Mutating a nanobody against a bacterial DUF86 protein

The target was a bacterial DUF86 domain-containing protein: MNSGDLQRIMHILTYCRDIESFIKRFGMDYQAFIMDRAYFNAVSMCILQIGELANGLSVEFREETKEQMQWDLIRGMRNWLAHAYTEMDENVIWETATNSIPVLLHFCKKVIAQVTNDKGL

The starting nanobody, numbered sequentially along its chain, was: QVQLVEYGGGSVQAGGYLRLSCVASGSTDRINIMGWYRQAPGKERELVASITRRGGTDYADSVKGRFTISRDNAKNTVYLQMNSLKPEDTAVYYCAAHRGFVGPTDYWGQGTQVTVSS

Backbone model:
């Protein structure tokens, strides 16, 4: 994993934490999510940024971690956000934010912790 | 808890067409994304096309304009229309089901063979 990959993983983690913060702020409630454009847009923008950052990860890193993360699906999501924002499925975004993002957050923490341990810190 | 069964594979001449279907059964209420993957001999499995519950689609560059993914939510079925088939499309095609865009694939079908001869 190169330093560019590490930087991207750290930024992905930040966006995952932002999504957690928005859920805490606005509420873990699907009806609130679809009815409040600020809530929906805040979460969706974080997911877009995660998709862009994931697309920037090196091929080597994506191949090494493909058993843990479906990077091709994340790339597909970015393409939708880039081309057809109004076609986004609120259920897919909500499911991603509430169930997939916690898994990604944990993965990012493990990657960062592994790099720290490898350096003897 | 979710079962996926693919249908429609077979052999066809180059330039021909096939339509694959994938029927999902079981606890499908949290399945939001369906995808078609393929694996050619000696190659890694690759995502070919994906579709969300509302019909948003994405395609691999190698199949854009030739393949169309669609779904019938009432039948819990996803289709892959494959037109203008080429010998390089020869592979085992797998249906997959996902809860969201991030994380591991939740469920896989058994696969169906597609063979395109020149």
């Amino acid at each position: 994993m190169n330093s560019g990959d590490l930087q991207r993983i750290m930024h992905i983690l930040t966006y995952c934490r932002d999504i957690e913060s928005f859920i805490k702020r606005f509420g873990m409630d699907y009806q609130a999510f679809i009815m409040d454009r600020a809530y929906f847009n805040a979460v969706s923008m974080c997911i877009l940024q995660i998709g862009e950052l994931a697309n920037g990860l090196s091929v080597e890193f994506r191949e090494e971690t493909k058993e843990q993360m479906q990077w091709d699906l994340i790339r597909g999501m970015r393409n939708w956000l880039a081309h057809a924002y109004t076609e986004m499925d609120e259920n897919v975004i909500w499911e991603t934010a509430t169930n997939s993002i916690p898994v990604l957050l944990h993965f990012c923490k493990k990657v960062i912790a592994q790099v720290t341990n490898d350096k003897g810190l | 808890q979710v079962q996926l069964v693919e249908y429609g594979g077979g052999s066809v001449q180059a330039g021909g067409y096939l339509r694959l279907s994938c029927v999902a059964s079981g606890s499908t209420d949290r399945i939001n994304i369906m995808g078609w993957y393929r694996q050619a001999p000696g190659k890694e499995r690759e995502l070919v096309a994906s579709i969300t519950r509302r019909g948003g689609t994405d395609y691999a560059d190698s199949v854009k304009g030739r393949f169309t993914i669609s779904r019938d939510n009432a039948k819990n079925t996803v289709y892959l229309q494959m037109n203008s088939l080429k010998p390089e499309d020869t592979a085992v095609y797998y249906c997959a089901a996902h809860r969201g865009f991030v994380g591991p694939t939740d469920y896989w079908g058994q696969g169906t063979q597609v063979t395109v001869s020149s």

The structures and binding effects described here may be plausible, but all were computed and none measured.

The first trial, Asn32Leu/Arg54Lys/His98Asp, was predicted to bind about as well as the starting design, which stayed as the baseline. In CDR1, Leu32 kept the contact with target Val92 and added Glu95. In CDR2, Lys54 still lay against target Asp89 but lost the arginine's hydrogen bonds to Met88 and Asp89. In CDR3, Asp98 stayed on target Leu73 and hydrogen-bonded to Gln70. Gains and losses may have cancelled.

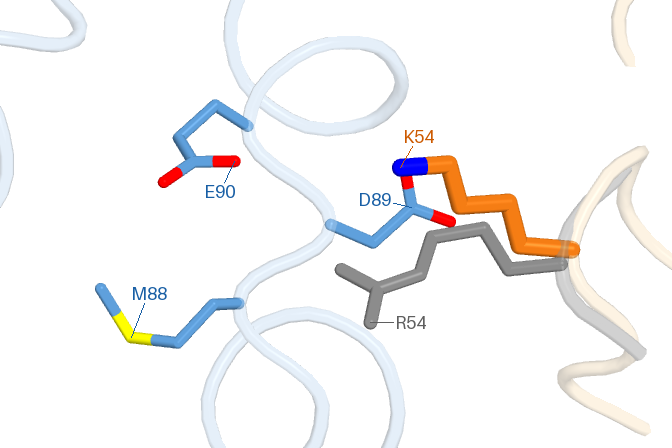
Arg54Lys beside target Met88, Asp89 and Glu90, with the old side chain gray, the new one orange and target residues blue. Here and below, any dashes link polar atoms that lie close in one sampled model; a bond that most other predictions lack is treated as absent in the text.

Next came Arg53Glu in CDR2, and predicted affinity decreased. The arginine had only grazed target Asp89, whereas the glutamate hydrogen-bonded to target Asn91. Placing a negative charge near the target's acidic Asp89 and Glu90 may have cost more than that bond returned, and the baseline stood.

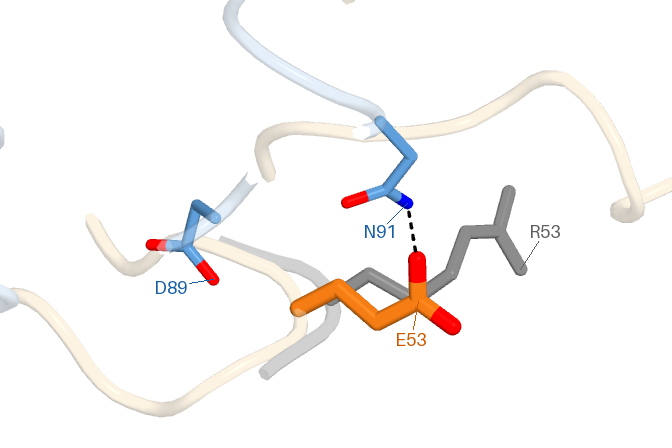
Arg53Glu with target Asp89 and Asn91.

In the model, Phe101Trp left the binder no better or worse at binding. This CDR3 phenylalanine rested on target Leu73 and Met77. Tryptophan also reached target Gly76, Trp80, Val92 and Thr96 and made hydrogen bonds to Thr96 and Ser100, while binder Thr52 lost touch with Val92. There was evidently room for a larger ring, but the extra contacts brought no clear benefit, so Phe101 stayed.

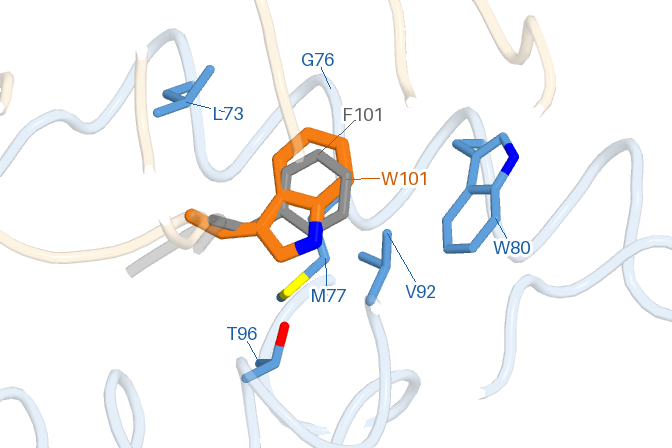
Phe101Trp among target Leu73, Met77, Trp80, Val92 and Thr96.

The Arg30His/Thr52Ala/Phe101Tyr variant was predicted to bind less avidly than the baseline and was set aside. His30 in CDR1 gave up the arginine's salt bridge to target Glu95, and Ala52 in CDR2 touched target Trp80 but no longer Val92. Tyr101 kept the phenylalanine's contacts, adding target Val92 and a backbone hydrogen bond to Thr96. The losses at 30 and 52 were plausible causes, though the three mutations could not be separated.

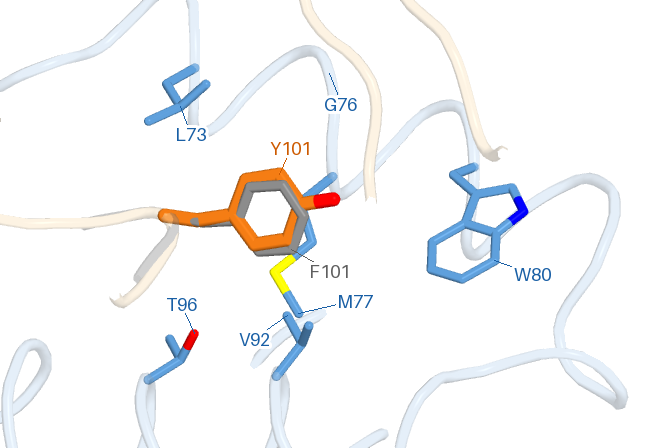
Phe101Tyr among target Leu73, Met77, Val92 and Thr96.

With Arg30Lys/Val102Ile/Thr105Leu, computed affinity fell, leaving the baseline unchanged. Lys30 hardly reached target Glu95, so the salt bridge went again. In CDR3, Ile102 traded target Met69 for Ile74, Met77, Thr96 and Leu104 and gained a backbone hydrogen bond to Ser100, while Leu105 merely brushed target Gln70. Both variants lacking Arg30 had also lost the contact between binder Thr52 and target Val92, so the salt bridge was only a suspect.

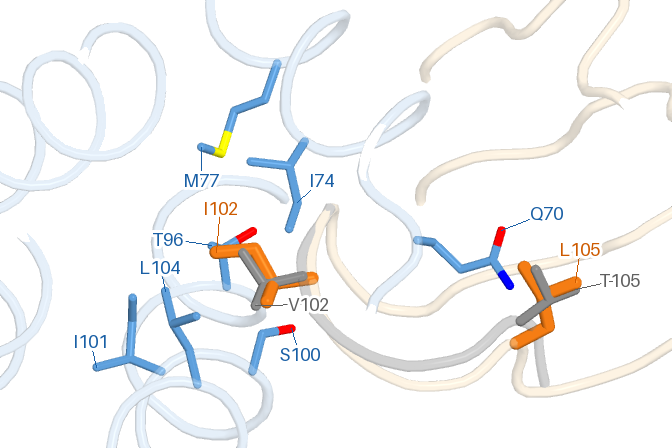
Val102Ile/Thr105Leu with target Gln70, Ile74, Met77, Thr96, Ser100 and Leu104.

Arg54Lys/Asp58Lys, both in CDR2, appeared in the model to make the binder better at binding, and became the baseline. Lys54 exchanged the arginine's hydrogen bonds for a salt bridge to target Glu90. Lys58 remained on target Gly76 but dropped the aspartate's hydrogen bond to Asn79. Elsewhere, binder Ile33 met target Leu73, and binder Phe101 gained contact with Ile93 and a backbone hydrogen bond to Ile74. The new ion pair, the removal of an acid and the closer CDR3 fit could each have contributed.

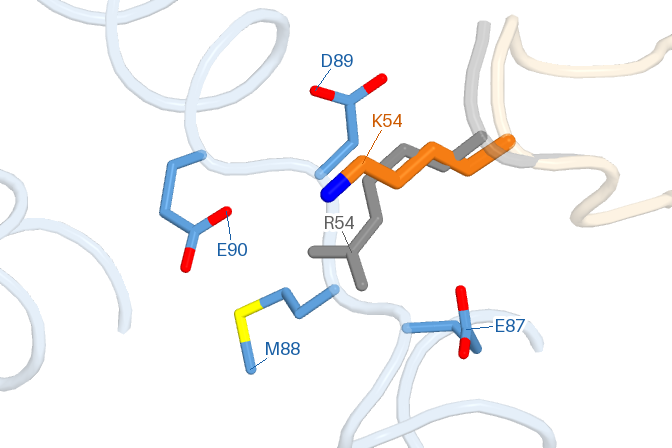
Arg54Lys beside target Glu87, Met88, Asp89 and Glu90.

The Lys58Asp/His98Leu variant was expected to bind far less avidly than this baseline and was dropped. Locally little changed: residue 58 still touched target Gly76, and residue 98 target Leu73. However, binder Ile33 left Leu73, and Phe101 lost its hold on target Ile74. The restored acid may have sat poorly near target Asp72, but the direct contacts did not explain so large a fall.

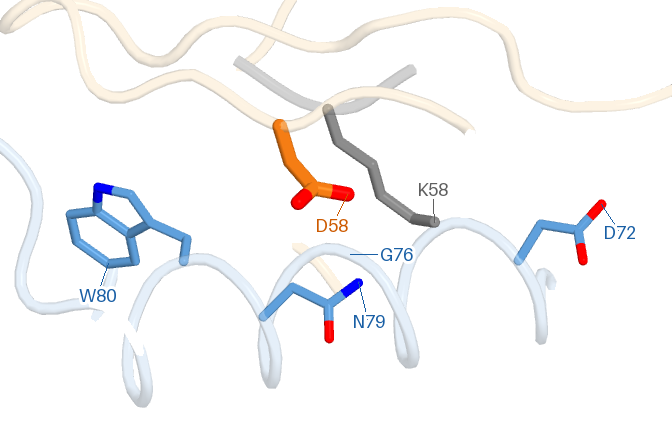
Lys58Asp with target Asp72, Gly76, Asn79 and Trp80.

For Gly56Ser/Lys58Arg, predicted affinity dropped sharply, so neither was kept. Both CDR2 residues now pressed on target Trp80, while binder Val102 lost target Met69. Position 58 was still positive, so that charge did not guarantee a good result. Crowding around Trp80, or the loss of a flexible glycine, may have been responsible.

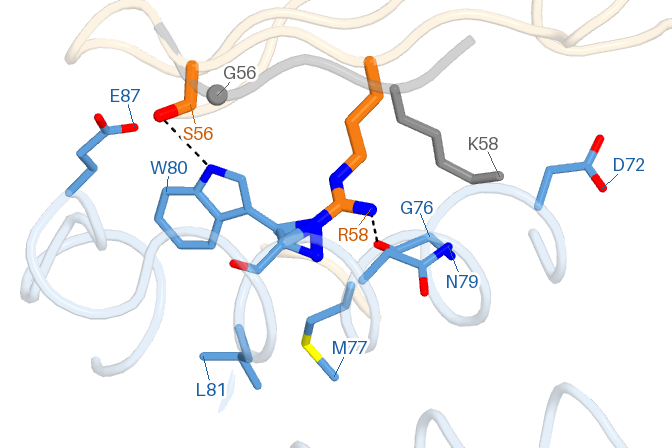
Gly56Ser/Lys58Arg around target Gly76, Asn79 and Trp80.

In the model, His98Leu/Val102Phe/Asp106Tyr left the binder far better at binding, and these CDR3 mutations all entered the baseline. Leu98 lay on target Leu73, as the histidine had. Phe102 kept the valine's contacts with target Met69, Ile74, Ser100 and Leu104 and added Leu73, Met77 and Thr96. Asp106 had made no lasting contact, but Tyr106 settled against target Gln70 and Leu73.

The binder also shifted on the target. Its framework Tyr37 reached target Leu73, its Glu44 moved away from the like-charged Glu63 and paired with Arg62, and its Asn32 traded Val92 for a hydrogen bond to Asn91. Fuller burial of the target's nonpolar helical surface was a likely reason for the gain, although no single mutation could claim it.

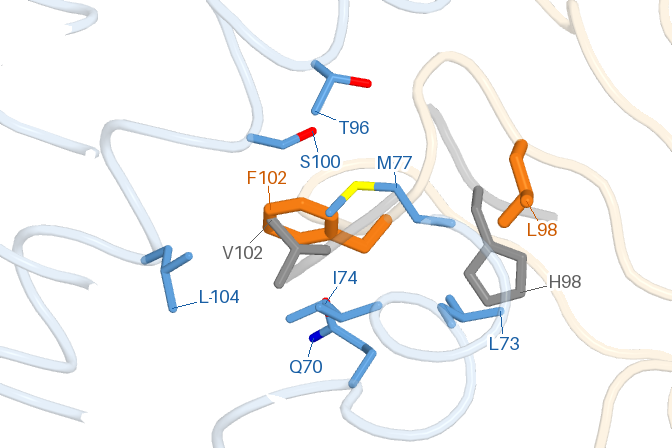
His98Leu/Val102Phe against target Leu73, Ile74, Met77, Thr96, Ser100 and Leu104.

The Gly103Thr variant was predicted to bind far less avidly, and the baseline held. The backbone of this CDR3 glycine had hydrogen-bonded to target Gln70 and Ser100; with threonine, no reliable binding arrangement emerged. Glycine allows close approach and backbone angles that a branched residue resists, and the loop probably needed one or both.

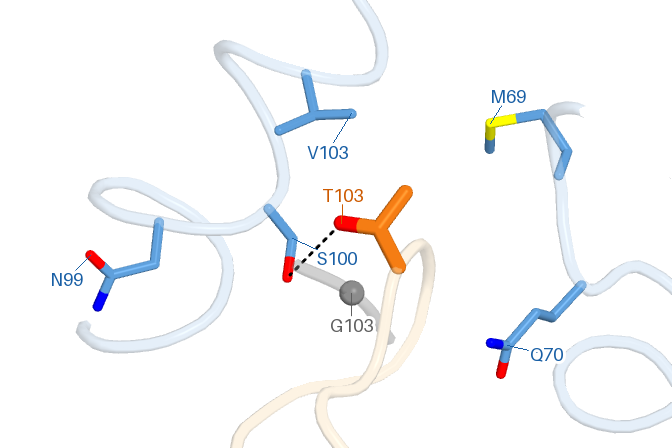
Gly103Thr near target Met69, Gln70, Asn99, Ser100 and Val103.

Tyr106Gln came next, and computed affinity decreased greatly. Glutamine hydrogen-bonded to target Gln70 but no longer covered Leu73. Binder Gly103 also lost its bond to target Ser100, and binder Asn32 its bond to Asn91. As a lone mutation, this showed that Tyr106 mattered in the model, probably because its ring shielded Leu73 and steadied CDR3. The tyrosine stayed.

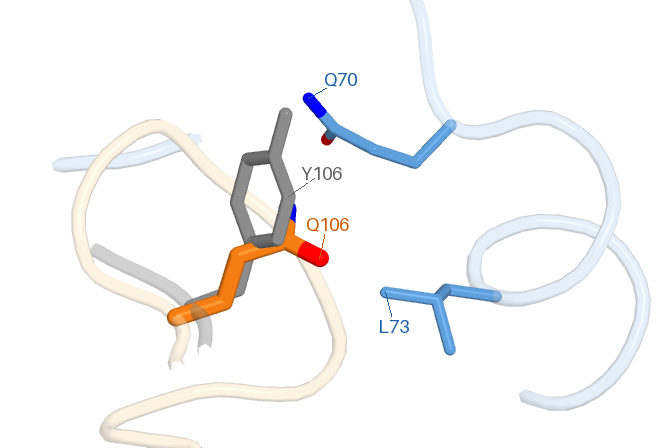
Tyr106Gln with target Gln70 and Leu73.

Lys58Asn appeared to improve binding in the model and joined the baseline. In the shifted complex, the lysine had lain against target Asn79 and Trp80. Asparagine kept both contacts, added Ala84 and hydrogen-bonded to Asn79. A compact, neutral amide seemed to suit this spot, offering a hydrogen bond without the charge of aspartate or the length of lysine and arginine.

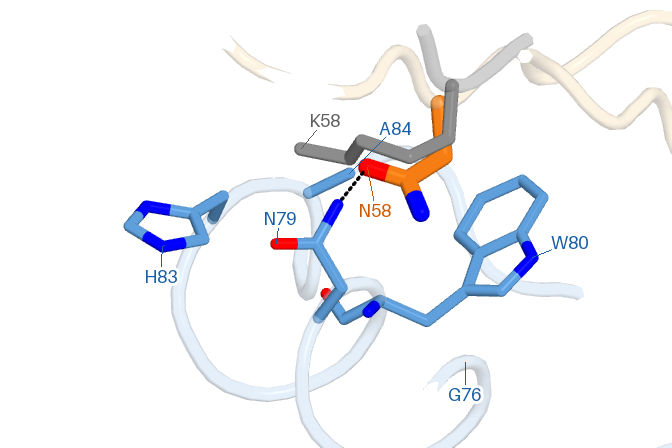
Lys58Asn with target Asn79, Trp80, His83 and Ala84.

The Asn32Ala/Ser50Trp/Thr57Ile variant was predicted to bind much less avidly than the baseline and was not kept. Ala32 lost the hydrogen bond to target Asn91. In CDR2, Trp50 spread over target Gly76, Met77 and Trp80 but gave up the serine's hydrogen bond to Trp80, while Ile57 lost the backbone bond to target Glu87. Added bulk apparently could not make up for the missing polar contacts.

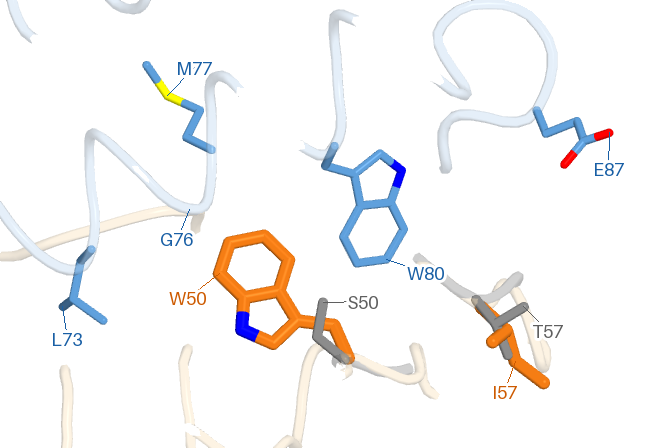
Ser50Trp/Thr57Ile with target Gly76, Met77, Trp80 and Glu87.

With Asn32Phe/Phe102Leu, predicted affinity fell steeply, and the baseline remained. No dependable complex was obtained, so the new contacts were unknown. Phe32 could not replace the asparagine's side-chain hydrogen bonding at target Asn91, and Leu102 may have underfilled the space around target Ile74, Met77 and Leu104. Either could have been at fault.

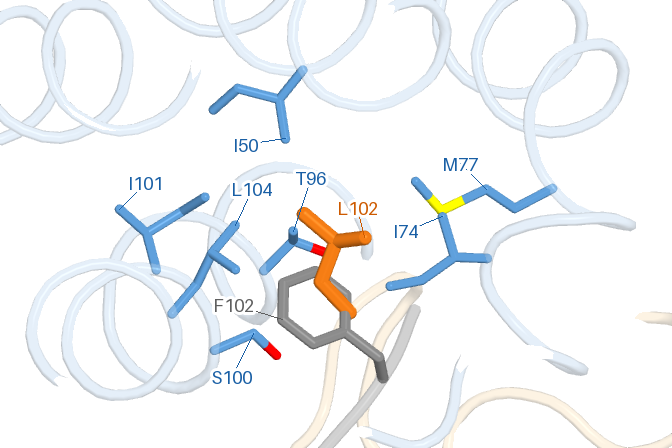
Phe102Leu among target Ile74, Met77, Thr96, Ser100 and Leu104.

In the model, Lys54Arg/Phe102Thr/Pro104Ala left the binder far worse at binding, with no convincing placement on the target, and was discarded. Lys54 had rested on target Asp89, and Pro104 in CDR3 on target Asn99 and Val103. Arginine at 54 had been workable in the starting design. Suspicion therefore fell more on the small, polar Thr102 in a greasy pocket and on the loss of a loop-stiffening proline.

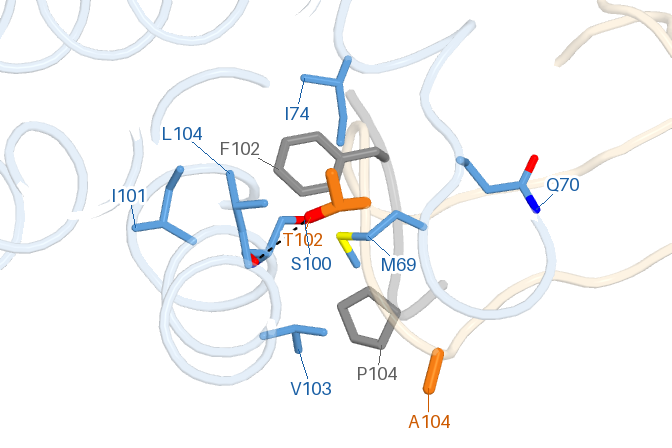
Phe102Thr/Pro104Ala with target Met69, Ile74, Ser100, Val103 and Leu104.

The Asn58Asp/Phe102Tyr/Gly103Leu variant was expected to bind far less avidly, and the baseline stood. It too gave no trustworthy complex. It put an acid beside target Asn79, a hydroxyl on the ring facing Ile74 and Leu104, and a bulky side chain where glycine had approached Gln70 and Ser100. Since replacing Gly103 alone had already been so damaging, this said little about Tyr102.

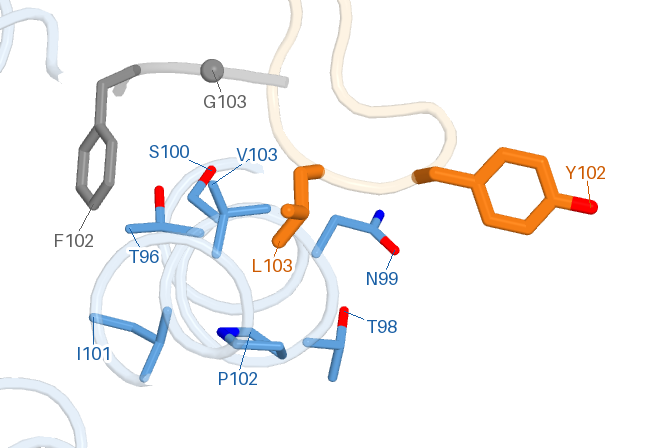
Phe102Tyr/Gly103Leu laid onto the baseline's pose, near target Thr96, Asn99, Ser100 and Val103.

For Arg99Asn in CDR3, computed affinity roughly matched the baseline, which kept its arginine. The salt bridge to target Glu95 became a hydrogen bond to the same residue. A neutral polar partner seemed sufficient there.

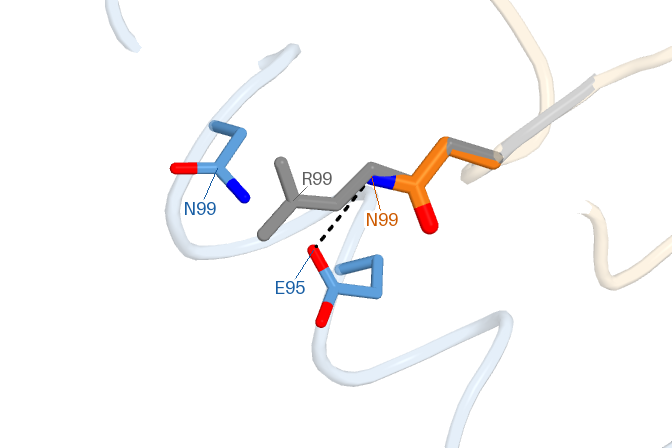
Arg99Asn with target Glu95 and Asn99.

Gly100Tyr, also in CDR3, appeared to weaken binding in the model and was not carried forward. Glycine had only skimmed target Val92, Glu95 and Thr96, whereas tyrosine lay against Glu95, Thr96 and Asn99. Its neighbours paid for this: binder Arg99, Phe101 and Pro104 lost packing against target Glu95, Ile93 and Asn99, respectively. The ring probably nudged the loop out of its best fit.

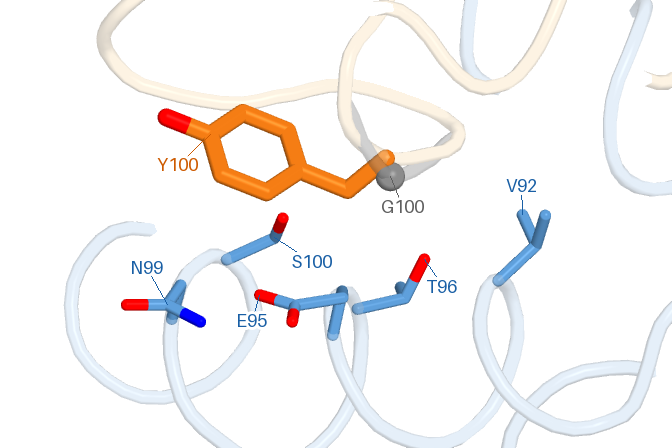
Gly100Tyr with target Val92, Glu95, Thr96 and Asn99.

The Arg53Gly variant was expected to bind about as well as the baseline, which stayed unchanged. A faint contact with target Asp89 gave way to a backbone hydrogen bond to it. The arginine thus seemed dispensable, suggesting that the earlier Arg53Glu penalty came from adding an acid rather than removing a base.

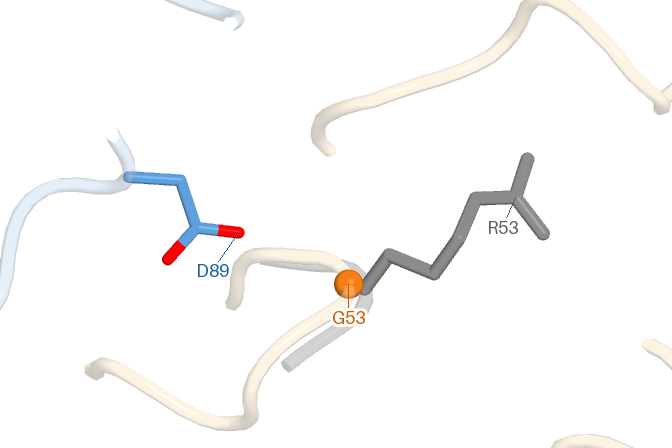
Arg53Gly beside target Asp89.

The best design overall carried Arg54Lys/Asp58Asn/His98Leu/Val102Phe/Asp106Tyr. It was predicted to bind far better than the start, with a confidently modelled interface, and its sequence was: QVQLVEYGGGSVQAGGYLRLSCVASGSTDRINIMGWYRQAPGKERELVASITRKGGTNYADSVKGRFTISRDNAKNTVYLQMNSLKPEDTAVYYCAALRGFFGPTYYWGQGTQVTVSS

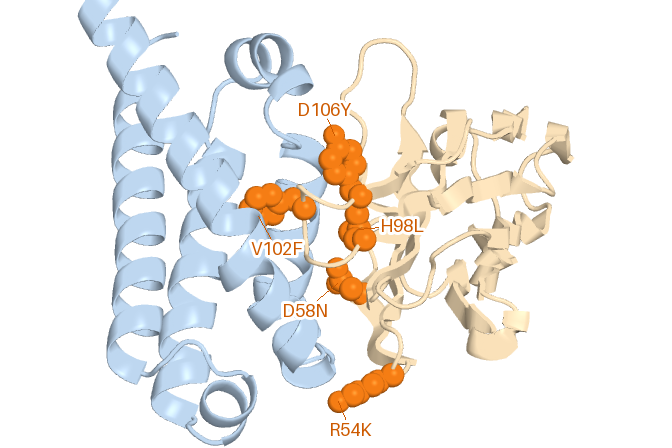
The final complex, with the target pale blue, the binder pale orange and side chains that differ from the start as orange spheres.

Taken together, the predictions favored a binder that covered the target's nonpolar helical face with CDR3. Binder Phe101 sat among target Met77, Trp80, Val92 and Ile93, and Phe102 among Met69, Ile74, Met77 and Leu104. Binder Leu98 and Tyr106 enclosed target Leu73, helped by framework Tyr37 and Trp108. The evidence for an aromatic ring was direct at 106, but at 102 it came only from combined mutations. Glycine was preferred at binder positions 100 and, especially, 103.

Around that core, the predictions favored modest polar side chains, most clearly binder Asn58 at target Asn79. Binder Asn32 at target Asn91, Ser50 at Trp80, and Thr52 and Lys54 at Asp89 completed the rim, and framework Glu44 and Arg45 paired with target Arg62, Arg75 and Asp72. Binder position 99 accepted arginine or asparagine opposite target Glu95. The changes to avoid were an acid at binder 53 and probably 58, glutamine in place of Tyr106, and bulk at the two CDR3 glycines, even where it added contacts.